A binder for this site on the DUF5348 domain-containing protein from the Terrabacteria group had to cover a chemically mixed surface. Small and nonpolar residues lay close to acidic and basic ones, across both strands and loops, so burying a greasy patch risked stripping water from a neighboring charge. All structures and contacts described here were computed, and each change in binding was inferred from a prediction of the complex rather than measured.

Target sequence: MILWGEEKQRNERAFHACVETSDMELVTTRKEDGPMKQGALIFDEQTDRYDIRFDLADYYGGLHCGETFDVMVGGRWRPTRIEMAENWYLVGIHADDLSGLRVRI

Starting binder sequence: MKEEFRKLAVKFVRKFMGEEAAKELDKFIDKAEKEGFTDKDFEDVQRKLMKMARKRLPLTSLILRKFENFFKLFRILLQMAKEEKKRQ

The two are predicted to dock like this:
Amino acid sequence: MILWGEEKQRNERAFHACVETSDMELVTTRKEDGPMKQGALIFDEQTDRYDIRFDLADYYGGLHCGETFDVMVGGRWRPTRIEMAENWYLVGIHADDLSGLRVRI
Amino acid sequence: MKEEFRKLAVKFVRKFMGEEAAKELDKFIDKAEKEGFTDKDFEDVQRKLMKMARKRLPLTSLILRKFENFFKLFRILLQMAKEEKKRQ
């Protein structure tokens, strides 16, 4: 049993607190009503995170764990939250590839 | 569709896929704004433009990804323009 290795793994698992920290921030920072911007969900290989591209030169600026937005599924907008575990995923959404999904934030 | 985006999209396609491809895109935008478009219509024009691009450039994985991201955004912006007209 390697207890000291598990302690270092717990420190490296501080990135999993991204989910918990994002959840706390989401609860305390409510998104206000207003005109939403629509765009394409795209993966940015330089940052290893998804972004929303609203136009050729208009980007959200990189999505972080716990950020919320709507995604278009089956002709309907569905509220969701982006999270990172083994891979990026949208909570409650069954999608094999997030790239190219229509979103609004 | 915003005219600024249309100009940039046509310029992008002209630069990387050629003048014939740029004319095809411009014609498709006119059709899509006037009559709408189906998913098949979009897939057909995308395939045609990519065929033209292959004649001009070796399509490395990086270039393909850039083109795929362009078409993903372009399709969404066309859909938004179609929906905006439907609300009117």
């Amino acid at each position: 049993m390697i207890l000291w290795g598990e302690e270092k793994q717990r420190n490296e698992r501080a990135f999993h607190a991204c989910v918990e920290t994002s959840d706390m921030e989401l609860v305390t920072t409510r998104k206000e009503d207003g005109p939403m911007k629509q765009g394409a969900l795209i993966f940015d290989e330089q940052t290893d995170r998804y972004d929303i591209r609203f136009d050729l030169a208009d980007y959200y600026g990189g999505l972080h764990c716990g950020e919320t937005f709507d995604v278009m599924v089956g002709g309907r907008w569905r509220p969701t939250r982006i999270e990172m575990a083994e891979n990026w995923y949208l909570v409650g959404i069954h999608a094999d590839d997030l790239s190219g999904l229509r979103v609004r934030i | 569709m915003k005219e600024e985006f249309r100009k940039l999209a046509v310029k992008f396609v002209r630069k990387f896929m050629g003048e014939e491809a740029a004319k095809e895109l411009d014609k498709f935008i006119d059709k899509a704004e006037k009559e709408g478009f189906t998913d098949k219509d979009f897939e057909d024009v995308q395939r045609k433009l990519m065929k033209m691009a292959r004649k001009r450039l070796p399509l490395t994985s990086l270039i393909l990804r850039k083109f795929e991201n362009f078409f993903k955004l372009f399709r969404i912006l066309l859909q938004m323009a179609k929906e905006e007209k439907k609300r009117q």

The starting binder, an 88-residue miniprotein, met the target through helices 1 and 4. Helix 4 ran from the target's loop residue Glu45 across Ile42, Ala40 and Gly39 to Gln38 and Arg102 in the strands, while helix 1 faced the loop bearing Asp55 and Leu56. Each variant was built on the running best, initially this design, and compared with it. All substitutions were in the binder.

The first variant changed Lys72 to Asn in helix 4, where the lysine had rested against the target's Ser99 and Gly100. Swapped into the running best, the substitution was predicted to impair binding and was not kept. The complex could no longer be placed reliably. Asparagine is shorter and uncharged, and it may have been unable to reach the surface covered by the lysine's long chain.

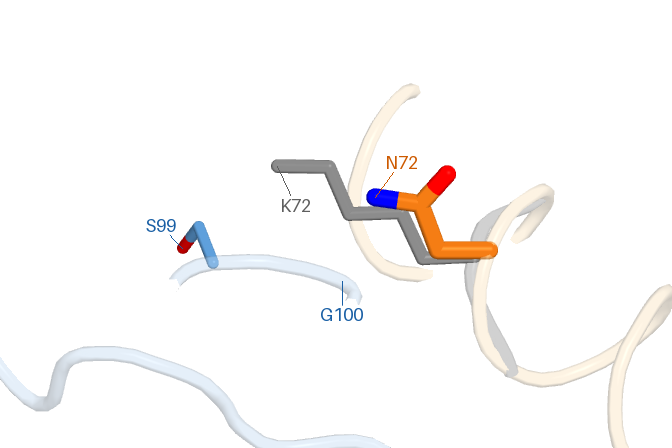
Lys72 to Asn, overlaid on the earlier pose near target Ser99 and Gly100, with the old side chain in gray, the new one in orange and target residues in blue. The close-ups each come from a single predicted structure, whose polar contacts are dashed; the description keeps to bonds found in a majority of the models.

Leu73, also in helix 4, was changed to Lys. The leucine had been nestled among the target's Ala40, Arg53, Asp55 and Leu56. The substitution weakened predicted binding, and leucine stayed. No dependable pose emerged. Although Asp55 offered a possible partner, the lysine would probably have had to bury its charge beside nonpolar groups and the like-charged Arg53.

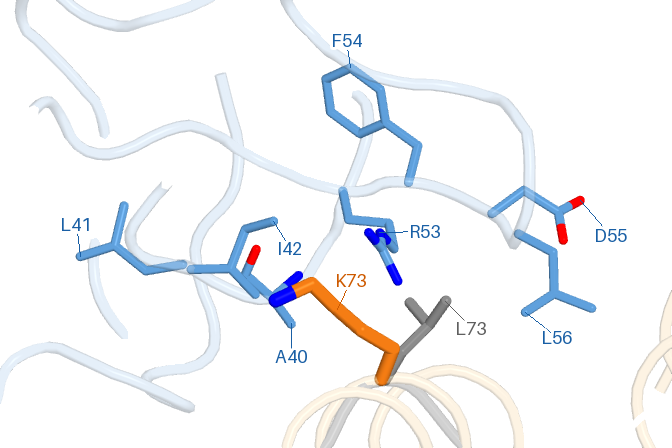
Leu73 to Lys, overlaid on the earlier pose, with target Ala40, Ile42, Arg53, Asp55 and Leu56.

Leu62 to Arg altered a helix 4 residue that had made no consistent contact with the target. This variant lost predicted affinity and was set aside. Its position on the target was uncertain, and the contacts did not explain the loss.

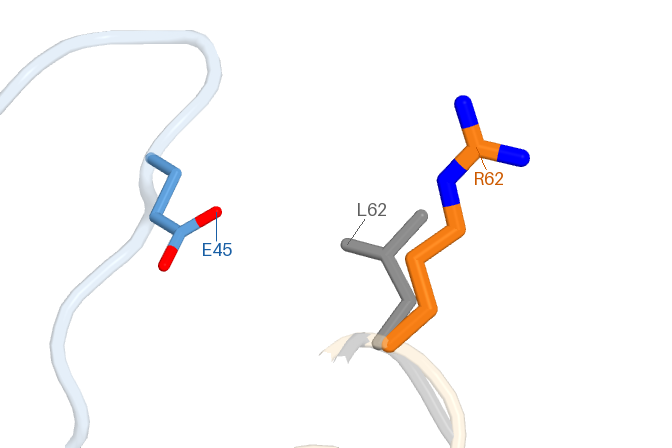
Leu62 to Arg, overlaid on the earlier pose, with target Glu45.

Another variant changed Leu73 to Pro, at the leucine lying against target Ala40, Arg53, Asp55 and Leu56. When it was modeled, the complex was strongly destabilized, and the substitution was discarded. No clear binding arrangement remained. Proline lacks the backbone amide hydrogen that a helix needs, so it probably distorted helix 4 as well as removing the leucine's packing.

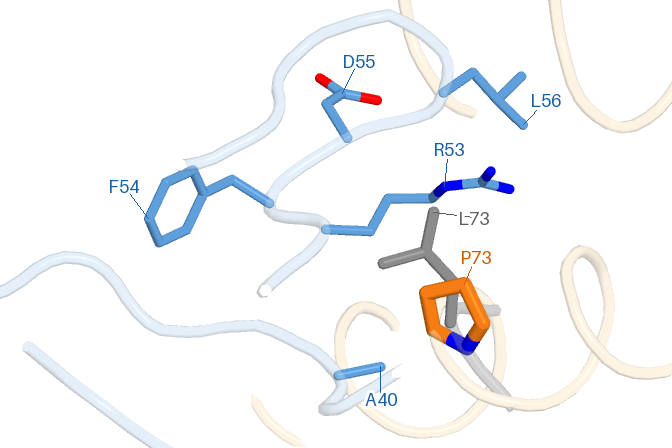
Leu73 to Pro, overlaid on the earlier pose, with target Ala40, Arg53, Phe54, Asp55 and Leu56.

In helix 1, Phe5 was changed to Leu. Its ring had lain against the target's Asp55 and Leu56. Introduced into the running best, the change impaired predicted binding and was dropped. The prediction did not settle on a pose. Leucine may have covered less of the loop than the ring did, while offering the aspartate no polar interaction in exchange.

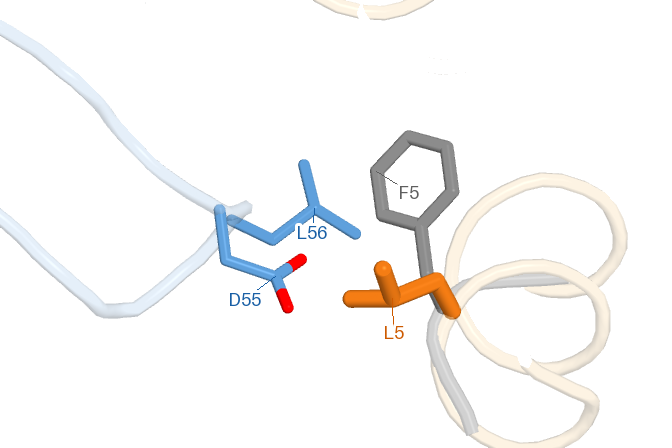
Phe5 to Leu, overlaid on the earlier pose, with target Asp55 and Leu56.

Leu77 to Ala shortened a helix 4 side chain that had only grazed target Phe54 and Asp55. The substitution was predicted to weaken binding, so leucine was retained. The binder's placement became unreliable. Such light contacts hardly accounted for this, although the leucine might also have supported the binder's own helical packing.

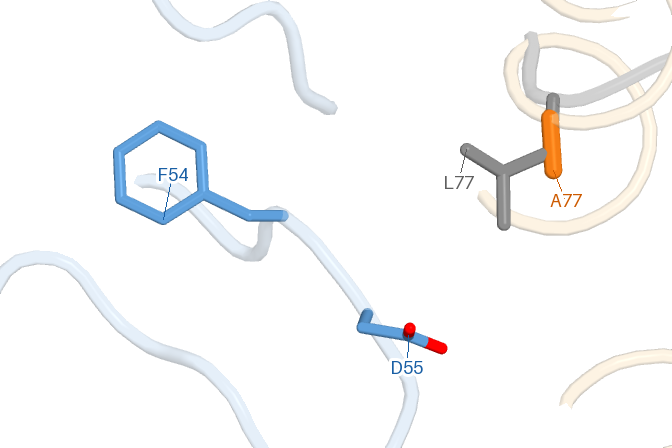
Leu77 to Ala, overlaid on the earlier pose, with target Phe54 and Asp55.

Ile76 to Val removed one carbon from a helix 4 residue that sat on the target's Gly39, Ala40 and Arg102. The variant gained predicted affinity and became the running best. Valine touched the same residues, so no new partner explained the gain. Glycine and alanine leave a strand surface with little relief, and a shorter branched side chain may have let the helix settle against it more comfortably.

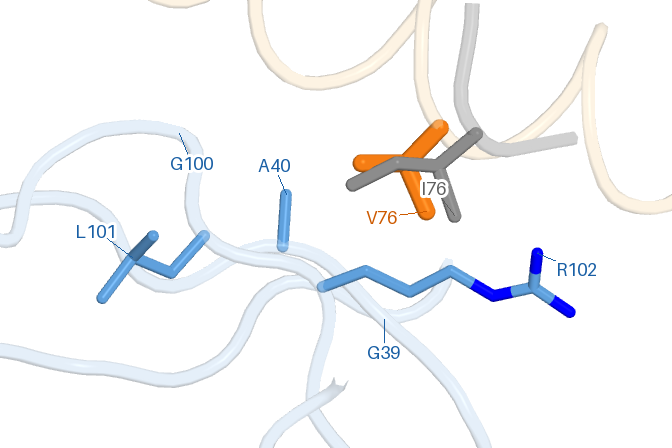
Ile76 to Val, with target Gly39, Ala40, Gly100, Leu101 and Arg102.

Phe5 to Gln was then made on the Val76 design, replacing the ring that contacted target Asp55 and Leu56. In the model, the complex was stabilized, and the substitution was carried forward. Glutamine gave up the contact with Leu56 but lay against Asp55 and formed a hydrogen bond to it. An amide can donate to a carboxylate, which neither phenylalanine nor leucine can do with its side chain, and this probably outweighed the lost nonpolar contact.

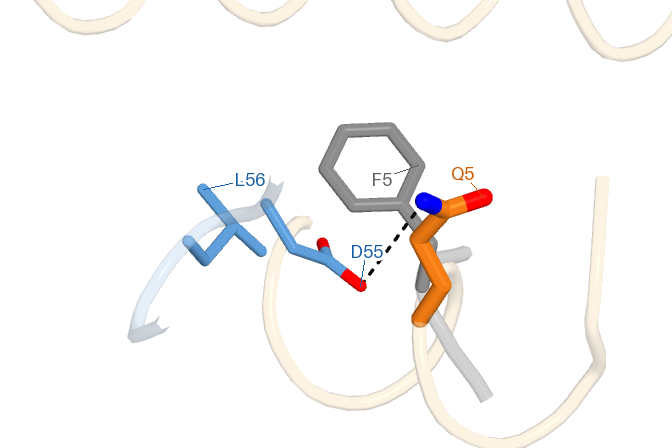
Phe5 to Gln, with target Asp55 and Leu56.

Gln5, now hydrogen-bonded to target Asp55, was changed to Met. Placed in the running best, the substitution impaired computed binding, and glutamine remained. Methionine still leaned on Asp55 but formed no hydrogen bond. Because the two side chains have similar reach, the comparison suggested that the polar end of glutamine mattered more than simply filling the space.

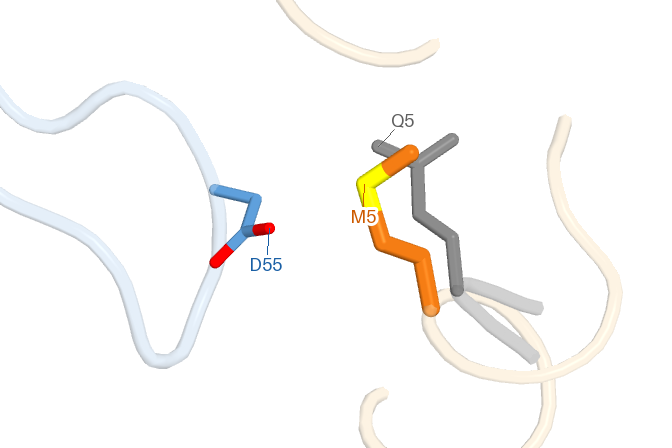
Gln5 to Met, with target Asp55.

Arg65 to Lys exchanged one basic residue for another in helix 4, where the arginine had packed against target Glu45 and formed a salt bridge with it. The substitution had essentially no effect on predicted binding, and the running best kept arginine. Lysine only brushed Glu45. The salt bridge may have contributed little, as is common for exposed ion pairs, or a nearby positive charge may have sufficed.

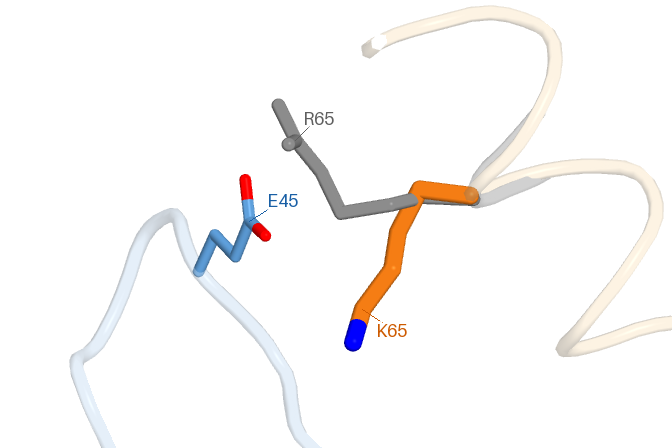
Arg65 to Lys, with target Glu45.

Toward the other end of helix 4, Glu83 was changed to Tyr. The glutamate had formed a salt bridge with the target's Arg102. This variant lost a great deal of predicted affinity and was rejected. It yielded no trustworthy pose. Tyrosine removed the negative charge facing the arginine and added a bulky ring, and either change could have been responsible.

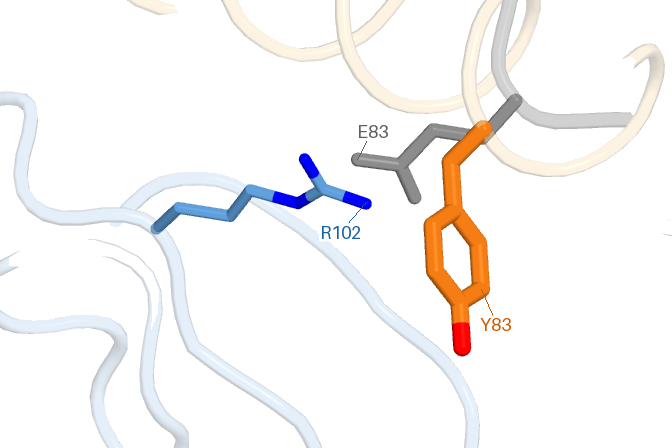
Glu83 to Tyr, overlaid on the earlier pose, with target Arg102.

Leu73 to Lys was tried on the design carrying Gln5 and Val76, in which the leucine contacted target Arg53, Asp55 and Leu56. The modeled complex was severely destabilized, and leucine was again kept. The binder had no well-defined position on the target. The substitutions adopted elsewhere had evidently not made room for a charge at this position.

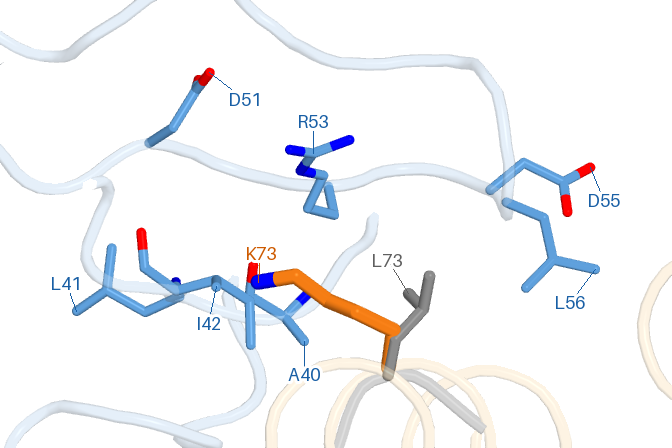
Leu73 to Lys, overlaid on the earlier pose, with target Ala40, Ile42, Asp51, Arg53, Asp55 and Leu56.

Leu8 to Arg and Ala9 to Leu were made together in helix 1, where both original residues had only faint contact with target Leu56. Swapped into the running best, the pair boosted predicted binding, and both were carried forward. Arg8 formed a salt bridge with Asp55, while Leu9 and the binder's unchanged Phe12 now packed against Leu56. The binder's Gln5 lost its packing on Asp55, though not its hydrogen bond, and Lys72 lost a salt bridge to target Asp97. The helix appeared to match the loop better, with charge facing the aspartate and hydrocarbon facing the leucine, but neither substitution could be credited alone.

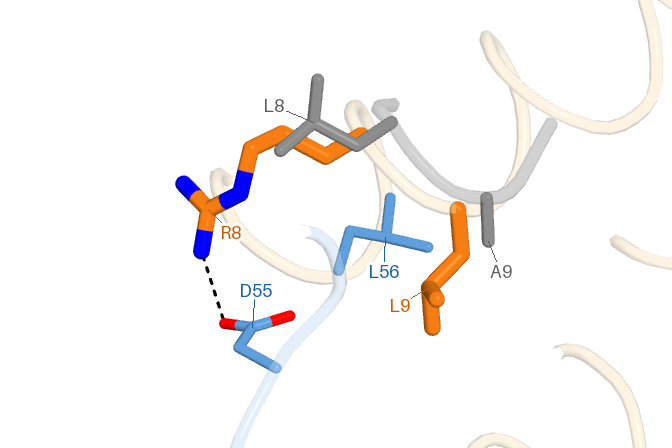
Leu8 to Arg and Ala9 to Leu, with target Asp55 and Leu56.

Phe12 to Glu was combined with Leu73 to Lys. Both original residues had touched target Leu56, and Leu73 had also contacted Arg53 and Asp55. The combination greatly weakened predicted binding and was not adopted. No credible pose was obtained. Placing charges around Leu56 probably disrupted its nonpolar surroundings, but Lys73 had been harmful by itself, so the effect of Glu12 remained unknown.

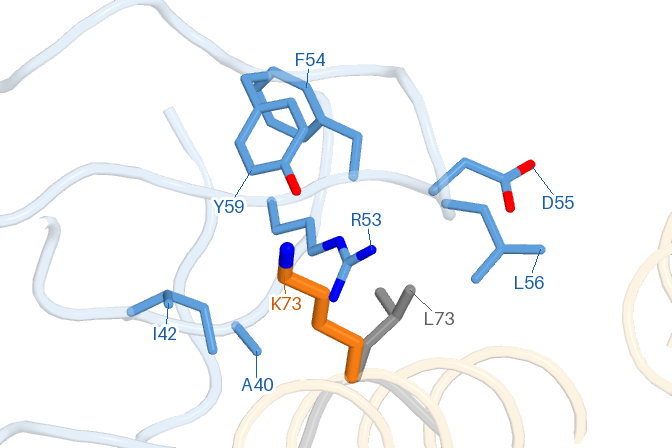
Leu73 to Lys from the double variant, overlaid on the earlier pose, with target Ala40, Ile42, Arg53, Asp55, Leu56 and Tyr59.

Phe12 to Trp enlarged the helix 1 ring that rested on target Leu56. The variant kept about the same predicted affinity, and phenylalanine stayed in the running best. Tryptophan made the same contact with Leu56. The position seemed to have room for a larger aromatic group without offering it anything more to grip.

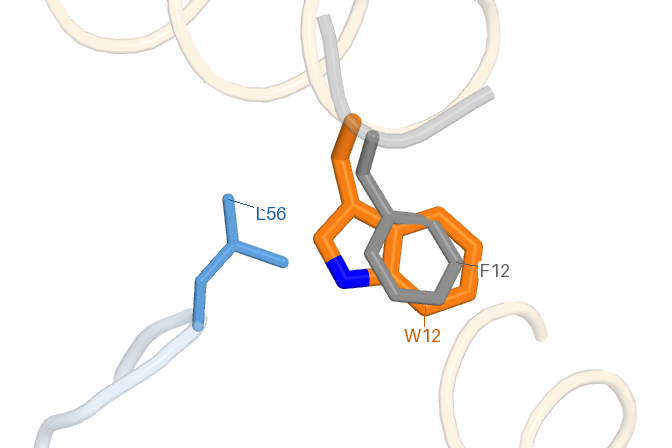
Phe12 to Trp, with target Leu56.

Met80 to Gln altered the helix 4 residue that lay against the target's Gln38. When this change was modeled, the complex was destabilized, so methionine was retained. Glutamine still packed against Gln38 but gained no hydrogen bond. Its amide may have paid a cost for leaving water that the less polar methionine avoided.

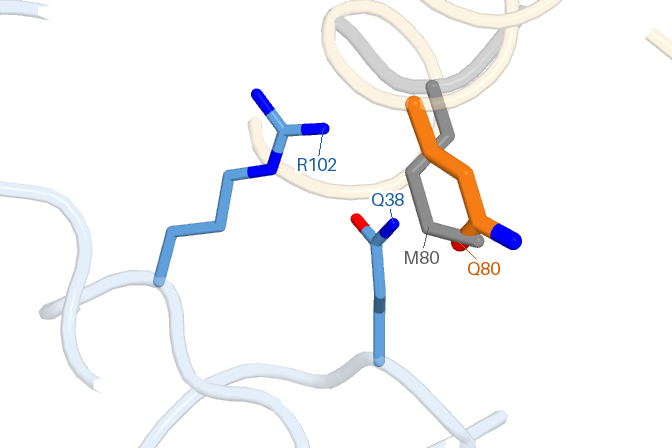
Met80 to Gln, with target Gln38 and Arg102.

Arg8 to Ala was paired with Phe70 to Leu. Arg8 had formed the salt bridge with target Asp55, and Phe70, in helix 4, had pressed against Leu56. Introduced into the running best, the pair sharply impaired predicted binding and was discarded. The binder shifted, leaving Ala8 only skimming target Leu26 and Leu56, and Leu70 only skimming Met24, Arg53 and Leu56. The binder's Leu9 and Phe12 came off Leu56, Phe12 moved onto target Phe15 and Cys18, and Gln5 regained its packing on Asp55. Removing both the ion pair and the ring probably loosened the hold on the loop, although their shares could not be separated.

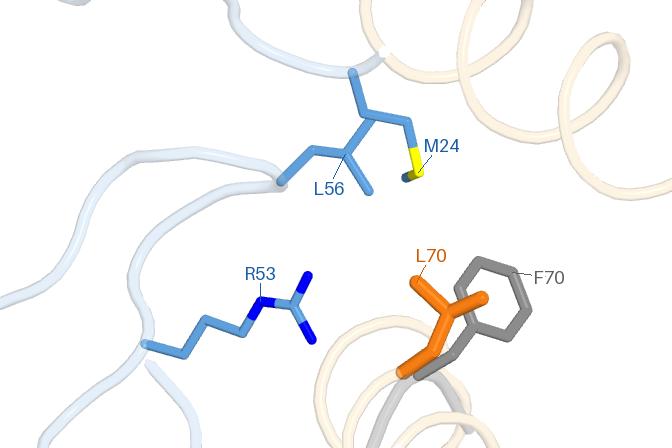
Phe70 to Leu from the double variant, with the earlier binder overlaid on the new pose and target Met24, Arg53 and Leu56.

Met80 to Gln was combined with Glu83 to Gln, altering the residues that met target Gln38 and Arg102, respectively. Together they weakened predicted binding substantially, and neither was kept. The complex could not be positioned with confidence. Gln80 alone had caused a smaller loss and preserved the pose. Since glutamine is nearly the same size as glutamate, the further decline suggested that the negative charge at position 83 mattered, in agreement with the tyrosine variant.

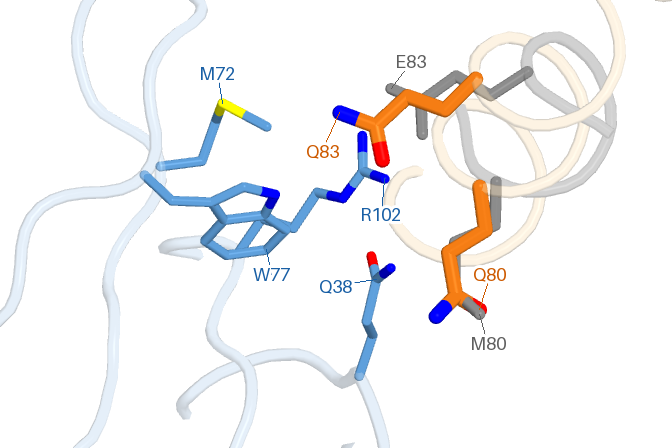
Met80 to Gln and Glu83 to Gln, overlaid on the earlier pose, with target Gln38, Met72, Trp77 and Arg102.

The best design overall carried Phe5 to Gln, Leu8 to Arg, Ala9 to Leu and Ile76 to Val. It had a confidently modeled interface and was predicted to bind far better than the starting design.

Final binder sequence: MKEEQRKRLVKFVRKFMGEEAAKELDKFIDKAEKEGFTDKDFEDVQRKLMKMARKRLPLTSLILRKFENFFKLFRVLLQMAKEEKKRQ

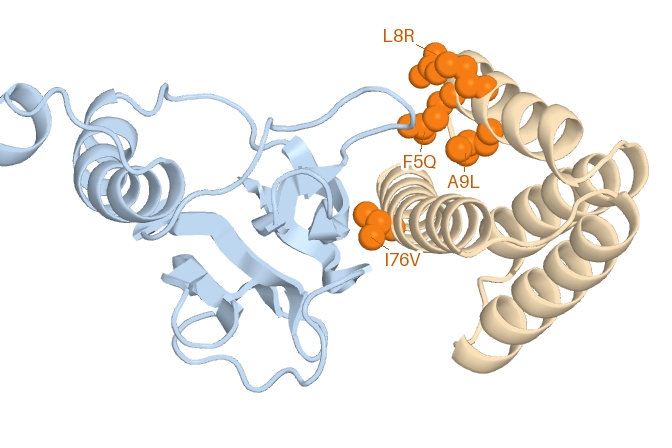
The whole final complex, with the target in pale blue, the binder in pale orange and side chains that differ from the start as orange spheres.

The predictions favored a binder that treated the target's adjacent Asp55 and Leu56 differently. Asp55 was best met by a hydrogen-bond donor and a positive charge, supplied by the binder's Gln5 and Arg8. Leu56 was met by nonpolar side chains at binder positions 9, 12, 70 and 73, with phenylalanine or tryptophan acceptable at 12. Along helix 4, the models preferred the long Lys72 over target Ser99 and Gly100, the compact Val76 over Gly39 and Ala40, Met80 against Gln38, and the acidic Glu83 opposite Arg102. Either arginine or lysine served at position 65, near target Glu45.

The predictions argued against lysine or proline at binder position 73, leucine or methionine at 5, an amide at 72 or 80, loss of the acid at 83, and removal of Arg8 and Phe70 together. They also favored keeping Leu62 and Leu77, even though these binder residues had little or no contact with the target.